Q: The target is a type II toxin-antitoxin system death-on-curing family toxin from Negativicutes: MNYITLAMALEKHEYIIQVSGGLHGIVPDNQQHLESLLLFVQDDVYYPSFIEKLAFLTYMITKDHIFIDGNKRTAIAIGAYFMAINDYDDLIPRYMAEMENYVVWAMENRINRDDLIEKIGFIILDVEETEEFTLRIINKISDN

The starting nanobody, numbered sequentially like the target, is: EVQLVESGGGLVQAGGSLRLSCVASGIDVERSFIAWYRQPPGNERDWVATISPNLTAYADSVKGRFTVSRDNAKNTLYLQMNSLEPEDTATYYCWDWRGDIWGQGTLVTVSS

The predicted pose of the binder on its target:
């Protein structure tokens, strides 16, 4: 399994900012945090599957304000690159399209880690969501 | 079921010290990615420090003043906070990836 380096992550962030605008750079307090995330994801005992590893990167980069700007877009770009270097190229379009809302809902605390893992599971396995999953997500994103 | 319970907060004068505890159940802190976060009054939750089996990491604003450690026998994480400043005033939380549940936190108030 091939992993995202710090250089790759910073390069993807710079590309996202260049294309879509915003402020460059890592939040000063979070430099070691990004490095720690990129090392921890490599632990196969704690993160046994590609699905869990992709979910970890997507979730943590989105929620922890790693970059000054563009965290949601950068999380998706880094996740897509992680897929590309691990032979999941054909599934990248689905991942990018379907994560657009999920990273927003994660940032807003409407969905949790397990929801994201299960969603990424449907994407990586290239299968439809179950009715039970879809109804659960609808309920969580509604302000009743 | 994963639970993390924070304790040890209180009122302290600037320059003082506190040690926070995070008691875990449902996970093994020795093998886990566990992080301390803090939420200042009226602000968003900020990352403070992380511990994993082979690495610790700190926010630049706390580096040199705060130390994260663990006691595997008690399945407990500690945050030792020294040279506290009013800017450190916040509710402190521990968080684990697998649990993804925030507890009540423990309030630290640093007076000038």
């Amino acid at each position: 399994m091939n992993y995202i380096t710090l250089a790759m992550a910073l390069e993807k962030h710079e590309y996202i900012i260049q294309v879509s605008g915003g402020l460059h750079g890592i939040v000063p307090d979070n430099q070691q945090h990004l490095e720690s995330l990129l090392l921890f994801v490599q632990d196969d005992v704690y993160y046994p599957s590609f699905i869990e590893k992709l979910a970890f990167l997507t979730y943590m980069i989105t929620k922890d304000h790693i970059f000054i700007d563009g965290n949601k877009r950068t999380a998706i770009a880094i996740g897509a690159y992680f897929m590309a270097i691990n032979d999941y190229d054909d599934l990248i379009p689905r991942y990018m399209a379907e994560m657009e809302n999920y990273v927003v809902w994660a940032m807003e605390n409407r969905i949790n880690r397990d929801d994201l893992i299960e969603k990424i599971g449907f994407i990586i396995l290239d299968v439809e969501e179950t009715e039970e999953f879809t109804l659960r997500i609808i309920n969580k994103i509604s302000d009743n | 079921e994963v639970q993390l319970v924070e304790s040890g907060g209180g009122l302290v004068q600037a320059g003082g010290s506190l040690r926070l505890s995070c008691v875990a159940s449902g996970i093994d802190v020795e093998r886990s990615f566990i992080a301390w976060y803090r939420q200042p009054p009226g602000n968003e939750r900020d990352w403070v420090a992380t511990i994993s089996p082979n690495l610790t990491a700190y926010a630049d604003s706390v580096k040199g003043r705060f130390t994260v450690s663990r006691d595997n026998a008690k399945n407990t994480l500690y945050l030792q906070m020294n040279s506290l400043e009013p800017e450190d005033t916040a509710t402190y939380y521990c968080w684990d990836w697998r649990g993804d549940i925030w507890g009540q936190g423990t309030l630290v108030t640093v007076s000038s």

A: All structures and outcomes here are computed, and none has been tested experimentally.

Q: The first candidate is S52L/W97Y. Binder Ser52 in CDR2 touches target Phe40, and Trp97 in CDR3 contacts target Tyr46, Tyr47, Phe56, Tyr59, Met60 and Arg113. What happens?

A: It ranks far worse, with no reliable placement. Leucine may crowd Phe40, or tyrosine may fit tryptophan's site poorly.

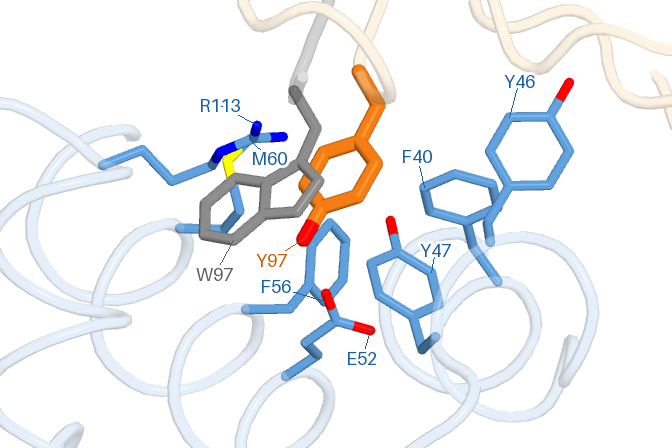
W97Y near target Phe56 and Met60, with the old side chain gray, the new orange and target residues blue. The close-ups each come from a single predicted structure, whose polar contacts are dashed; the text follows the consensus of the predictions, so the two can differ.

Q: What about F33Y/N54T/W95N/R98V? Phe33 in CDR1 touches target Phe40 and Phe56, Trp95 meets target Met60, and Arg98 contacts target Tyr46 and salt-bridges target Glu52. Asn54 has no steady partner.

A: This ranks better and becomes the best design so far. The pose shifts: Tyr33 and Val98 both meet Phe40 and Tyr46, Asn95 loses contact, and Trp97 gains target His33, Ser36 and Leu37. Nonpolar packing may outweigh the lost salt bridge, though no substitution is isolated.

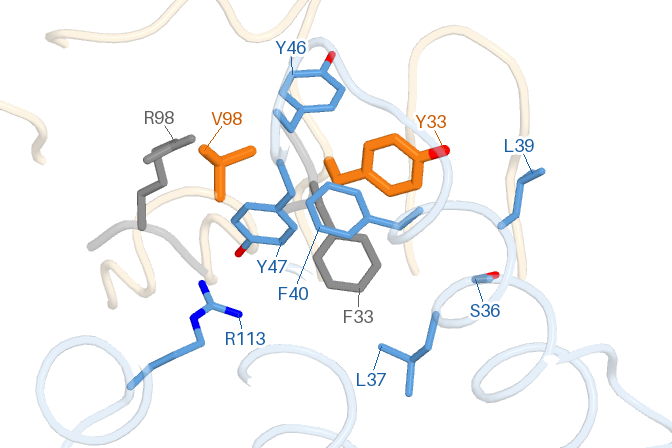
F33Y and R98V beside target Phe40 and Tyr46.

Q: From there, A59V/W97F? Ala59 touches target Asp29, while Trp97 spans target His33 through Phe40, plus Phe56 and Met60.

A: Predicted binding is much weaker, and the pose is uncertain. Valine may be too bulky, or phenylalanine may leave a gap.

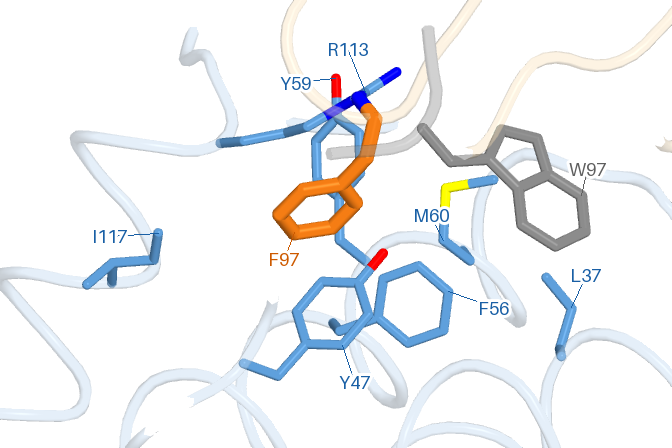
W97F near target Leu37, Phe56 and Met60.

Q: And R31K/D96Y? Arg31's backbone hydrogen-bonds to target Tyr46, and Asp96 grazes target Arg113.

A: It ranks far better and is carried forward. Lys31 keeps the backbone bond, Tyr96 has no steady partner, and binder Asp100 gains a salt bridge to Arg113. The contacts hardly explain so large a gain.

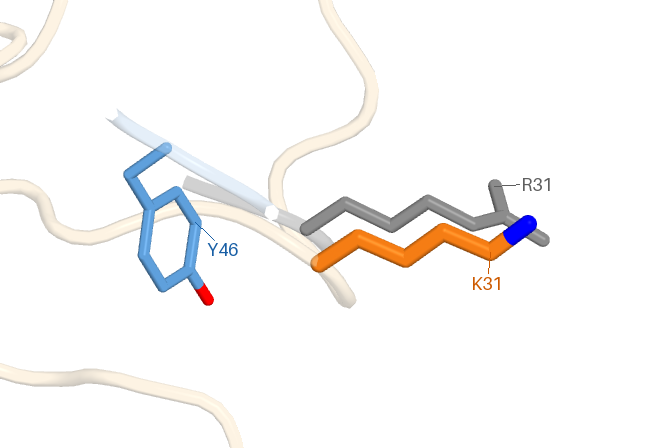
R31K beside target Tyr46.

Q: Next is K31N/Y33W/A57D/A59G. Lys31 bonds to target Tyr46, Tyr33 touches target Phe40 and Tyr46, and the alanines meet target Gln32 and Asp29.

A: The candidate ranks far worse and finds no dependable pose. Tryptophan may be oversized, and glycine may loosen CDR2.

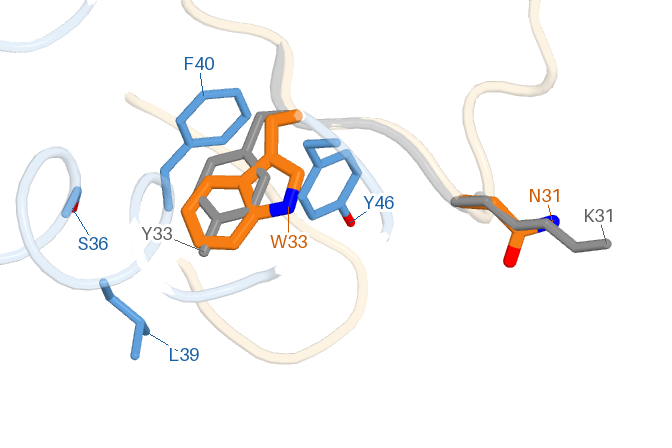
Y33W and K31N, laid onto the earlier pose, near target Phe40 and Tyr46.

Q: How does Y58H/A59K/W97Q/V98W fare? Tyr58's backbone bonds to target Gln32, Ala59 touches target Asp29, Trp97 fills its largely nonpolar site, and Val98 meets target Phe40 and Tyr46.

A: Much weaker binding is predicted, despite hydrogen bonds from Lys59 to target Asn30 and Trp98 to target Tyr47. Gln97 retains only target Met60, and binder Asp60 trades its backbone bond to Asp29 for a like-charge approach. Both plausibly hurt.

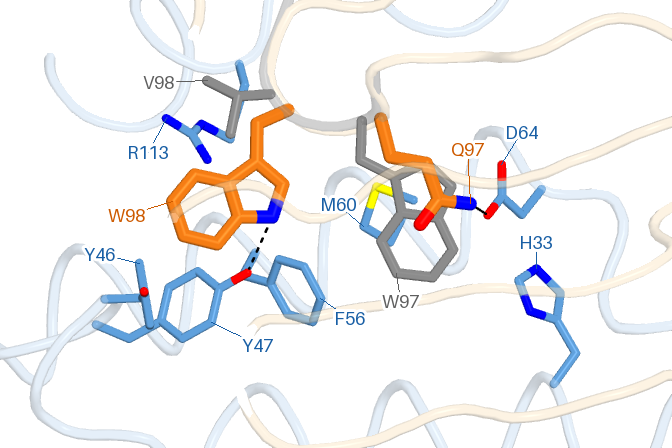
W97Q and V98W near target Tyr47 and Met60, with the old binder laid onto the new pose.

Q: What of Y33W/A57T/Y58D/A59G? Tyr33 rests against target Phe40 and Tyr46, and positions 57–59 run along target Gln32 and Asp29.

A: It ranks far worse, without a trustworthy pose. Y33W and A59G recur in an unplaced candidate, making both suspects.

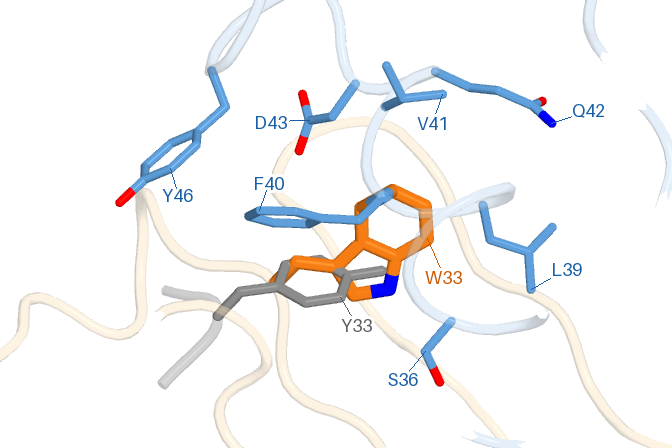
Y33W near target Phe40 and Tyr46.

Q: And Y33W/T54E/W97T/V98P? Tyr33 and Val98 share target Phe40 and Tyr46, Thr54 brushes target Leu39, and Trp97 reaches across to target Met60.

A: Predicted binding is far weaker. Trp33 swaps Tyr46 for target Leu37, Thr97 packs only against target Phe56, and Asp100's salt bridge disappears. Threonine is probably too short for this site.

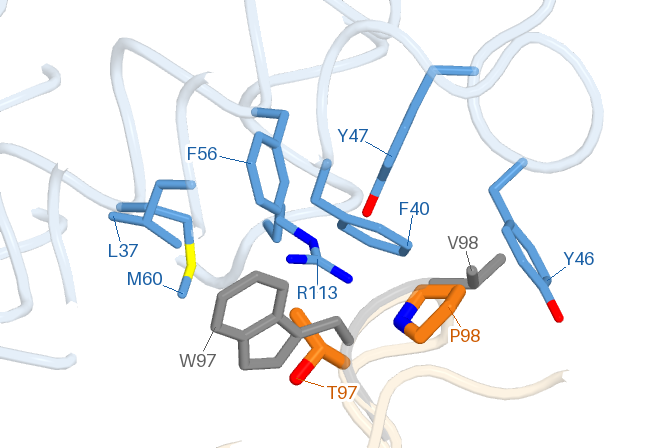
W97T and V98P near target Phe40, Tyr46 and Phe56.

Q: Then Y33E/Y58G? Tyr33 lies against target Phe40 and Tyr46, and Tyr58's backbone bonds to target Gln32.

A: This ranks far worse. Glu33 hydrogen-bonds to target Tyr47 but sits near target Asp43, likely repelling it. Gly58 loses the backbone bond, and binder Trp47 loses its hydrogen bond to target His33.

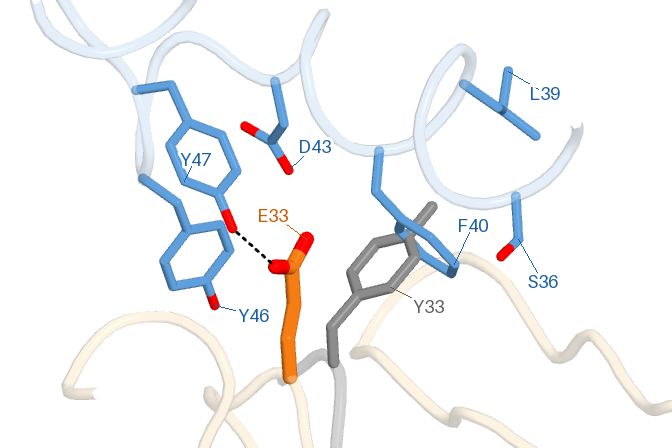
Y33E near target Phe40, Asp43 and Tyr47.

Q: What does Y33M/L55I do? Tyr33 contacts target Phe40 and Tyr46, while Leu55 touches target Leu39.

A: It leaves predicted binding much weaker. Ile55 adds target Ser36, but Met33 loses Tyr46 and Asp100 loses its salt bridge. A flat ring may span the two target aromatics better.

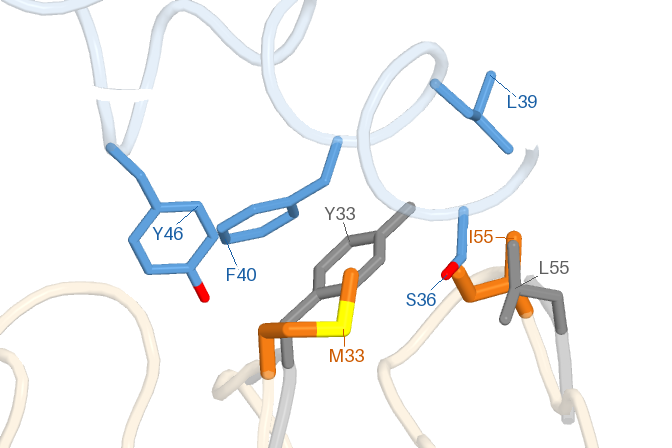
Y33M and L55I near target Leu39, Phe40 and Tyr46.

Q: Consider Y33I/Y58P/V98M/D100S. Tyr33 and Val98 meet target Phe40 and Tyr46, Tyr58 bonds to target Gln32, and Asp100 pairs with target Arg113.

A: The ranking is far worse, and the placement is unresolved. Proline could distort the CDR2 backbone, and serine cannot form a salt bridge.

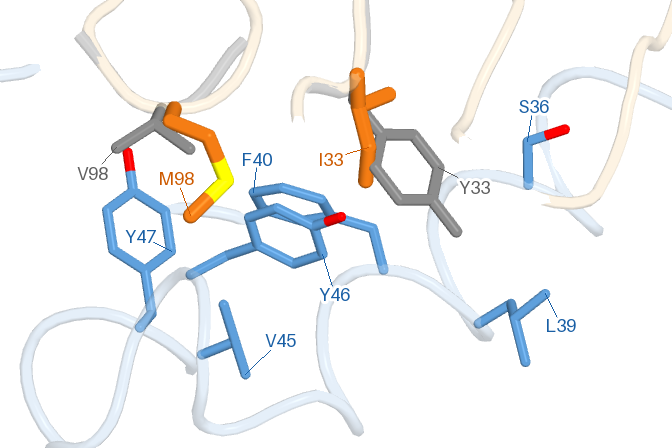
V98M and Y33I, laid onto the earlier pose, near target Phe40 and Tyr46.

Q: How about L55Y/W97G/V98L/D100L? Leu55 touches target Leu39, Trp97 and Val98 flank target Phe40, and Asp100 pairs with target Arg113.

A: It ranks far worse, with no credible pose. Glycine presumably empties the site at 97, while Leu100 forfeits the charge pairing.

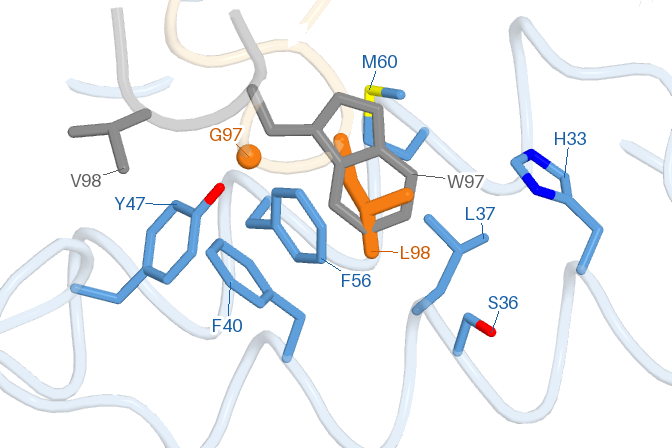
W97G and V98L near target Phe40, Phe56 and Met60.

Q: And Y58T/W97L? Tyr58's backbone bonds to target Gln32, and Trp97's partners include target Phe40, Phe56 and Met60.

A: Binding is predicted to be much weaker. Thr58 only skims Gln32, and Leu97 packs against Phe40 alone, suggesting that a branched side chain cannot reach far enough.

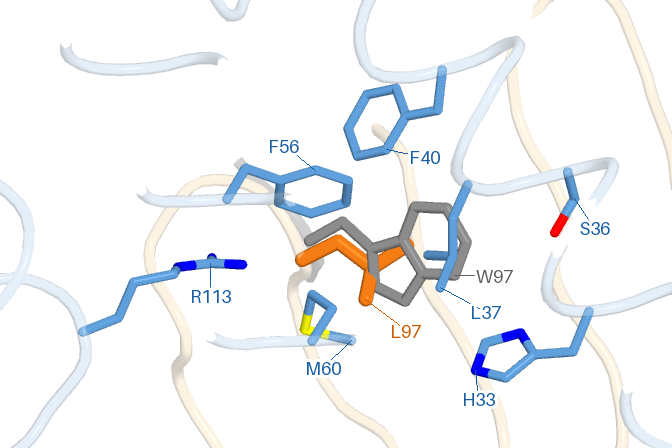
W97L near target Phe40, Phe56 and Met60.

Q: What follows from Y33F/T56I/W97Y/V98R? Tyr33, Trp97 and Val98 surround target Phe40, and Thr56 grazes target Gln32.

A: It ranks far worse and cannot be placed reliably. Phe33 and Arg98 were compatible with the starting pose, so suspicion leans toward W97Y, also in the first candidate.

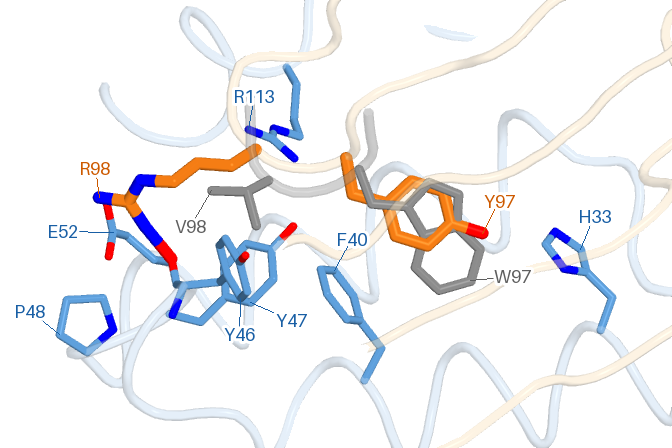
W97Y and V98R near target Phe40, Tyr46 and Arg113.

Q: Now I34M/Y96D/W97M/G99N. Of these, only Trp97 has steady partners, including target Phe40, Phe56, Met60 and Arg113.

A: Predicted binding is stronger, making this the best design so far. Met97 touches Met60, and its backbone bonds to target Tyr47 and Arg113. Asn99 brushes Arg113, Tyr33 gains Tyr47, and Ser52 and Leu55 meet Phe40. Flexible methionine may let its neighbors settle, though the substitutions share the credit. Tryptophan is evidently replaceable, and Tyr96 unnecessary here.

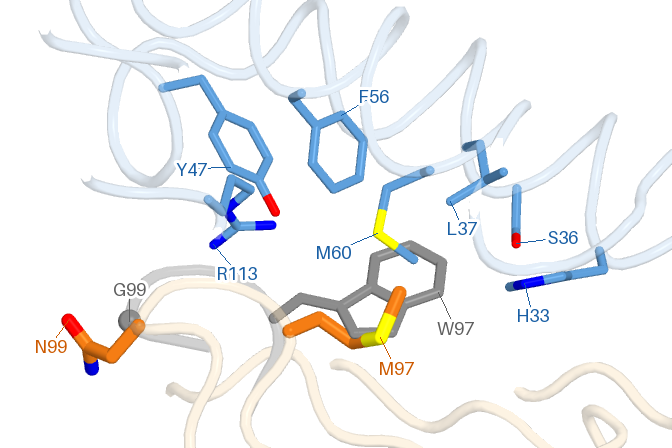
W97M and G99N near target Tyr47, Met60 and Arg113.

Q: On that design, S52L/P53I? Ser52 touches target Phe40, and Pro53 skims target Tyr46.

A: It ranks far worse, with an uncertain pose. Leucine may again crowd Phe40, or losing proline may reshape CDR2.

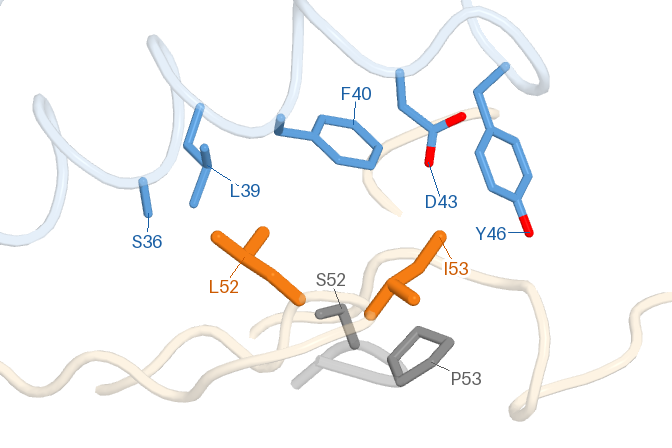
S52L and P53I near target Phe40 and Tyr46.

Q: Which design is best overall?

A: The one carrying R31K/F33Y/I34M/N54T/W95N/W97M/R98V/G99N ranks far better than the start, with a confidently predicted interface: EVQLVESGGGLVQAGGSLRLSCVASGIDVEKSYMAWYRQPPGNERDWVATISPTLTAYADSVKGRFTVSRDNAKNTLYLQMNSLEPEDTATYYCNDMVNDIWGQGTLVTVSS

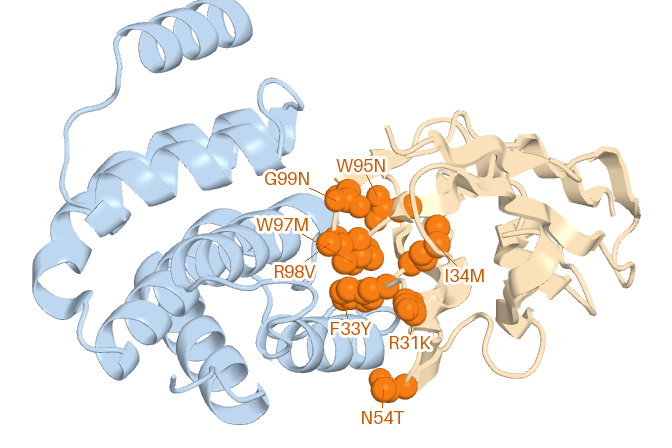
The final complex, with the target pale blue, the binder pale orange and changed side chains as orange spheres.

Q: What does this target want from a binder?

A: The predictions favor covering target Phe40, Tyr46 and Tyr47, using tyrosine at binder position 33, small Ser52, Leu55 and compact Val98. Position 97 suits methionine or tryptophan, reaching target Met60 while its backbone bonds to target Arg113, with Asp100 alongside.

They also favor keeping binder Trp47 against target His33, Tyr37 bonded to target Asp64, and the 57–61 stretch, with its small alanines and backbone bonds, along target Gln32 and Asp29.

They disfavor acidic, aliphatic or oversized residues at 33, leucine at 52, short or polar residues at 97, and replacing Tyr58 or Ala59. Each warning rests on combined substitutions, so none is established alone.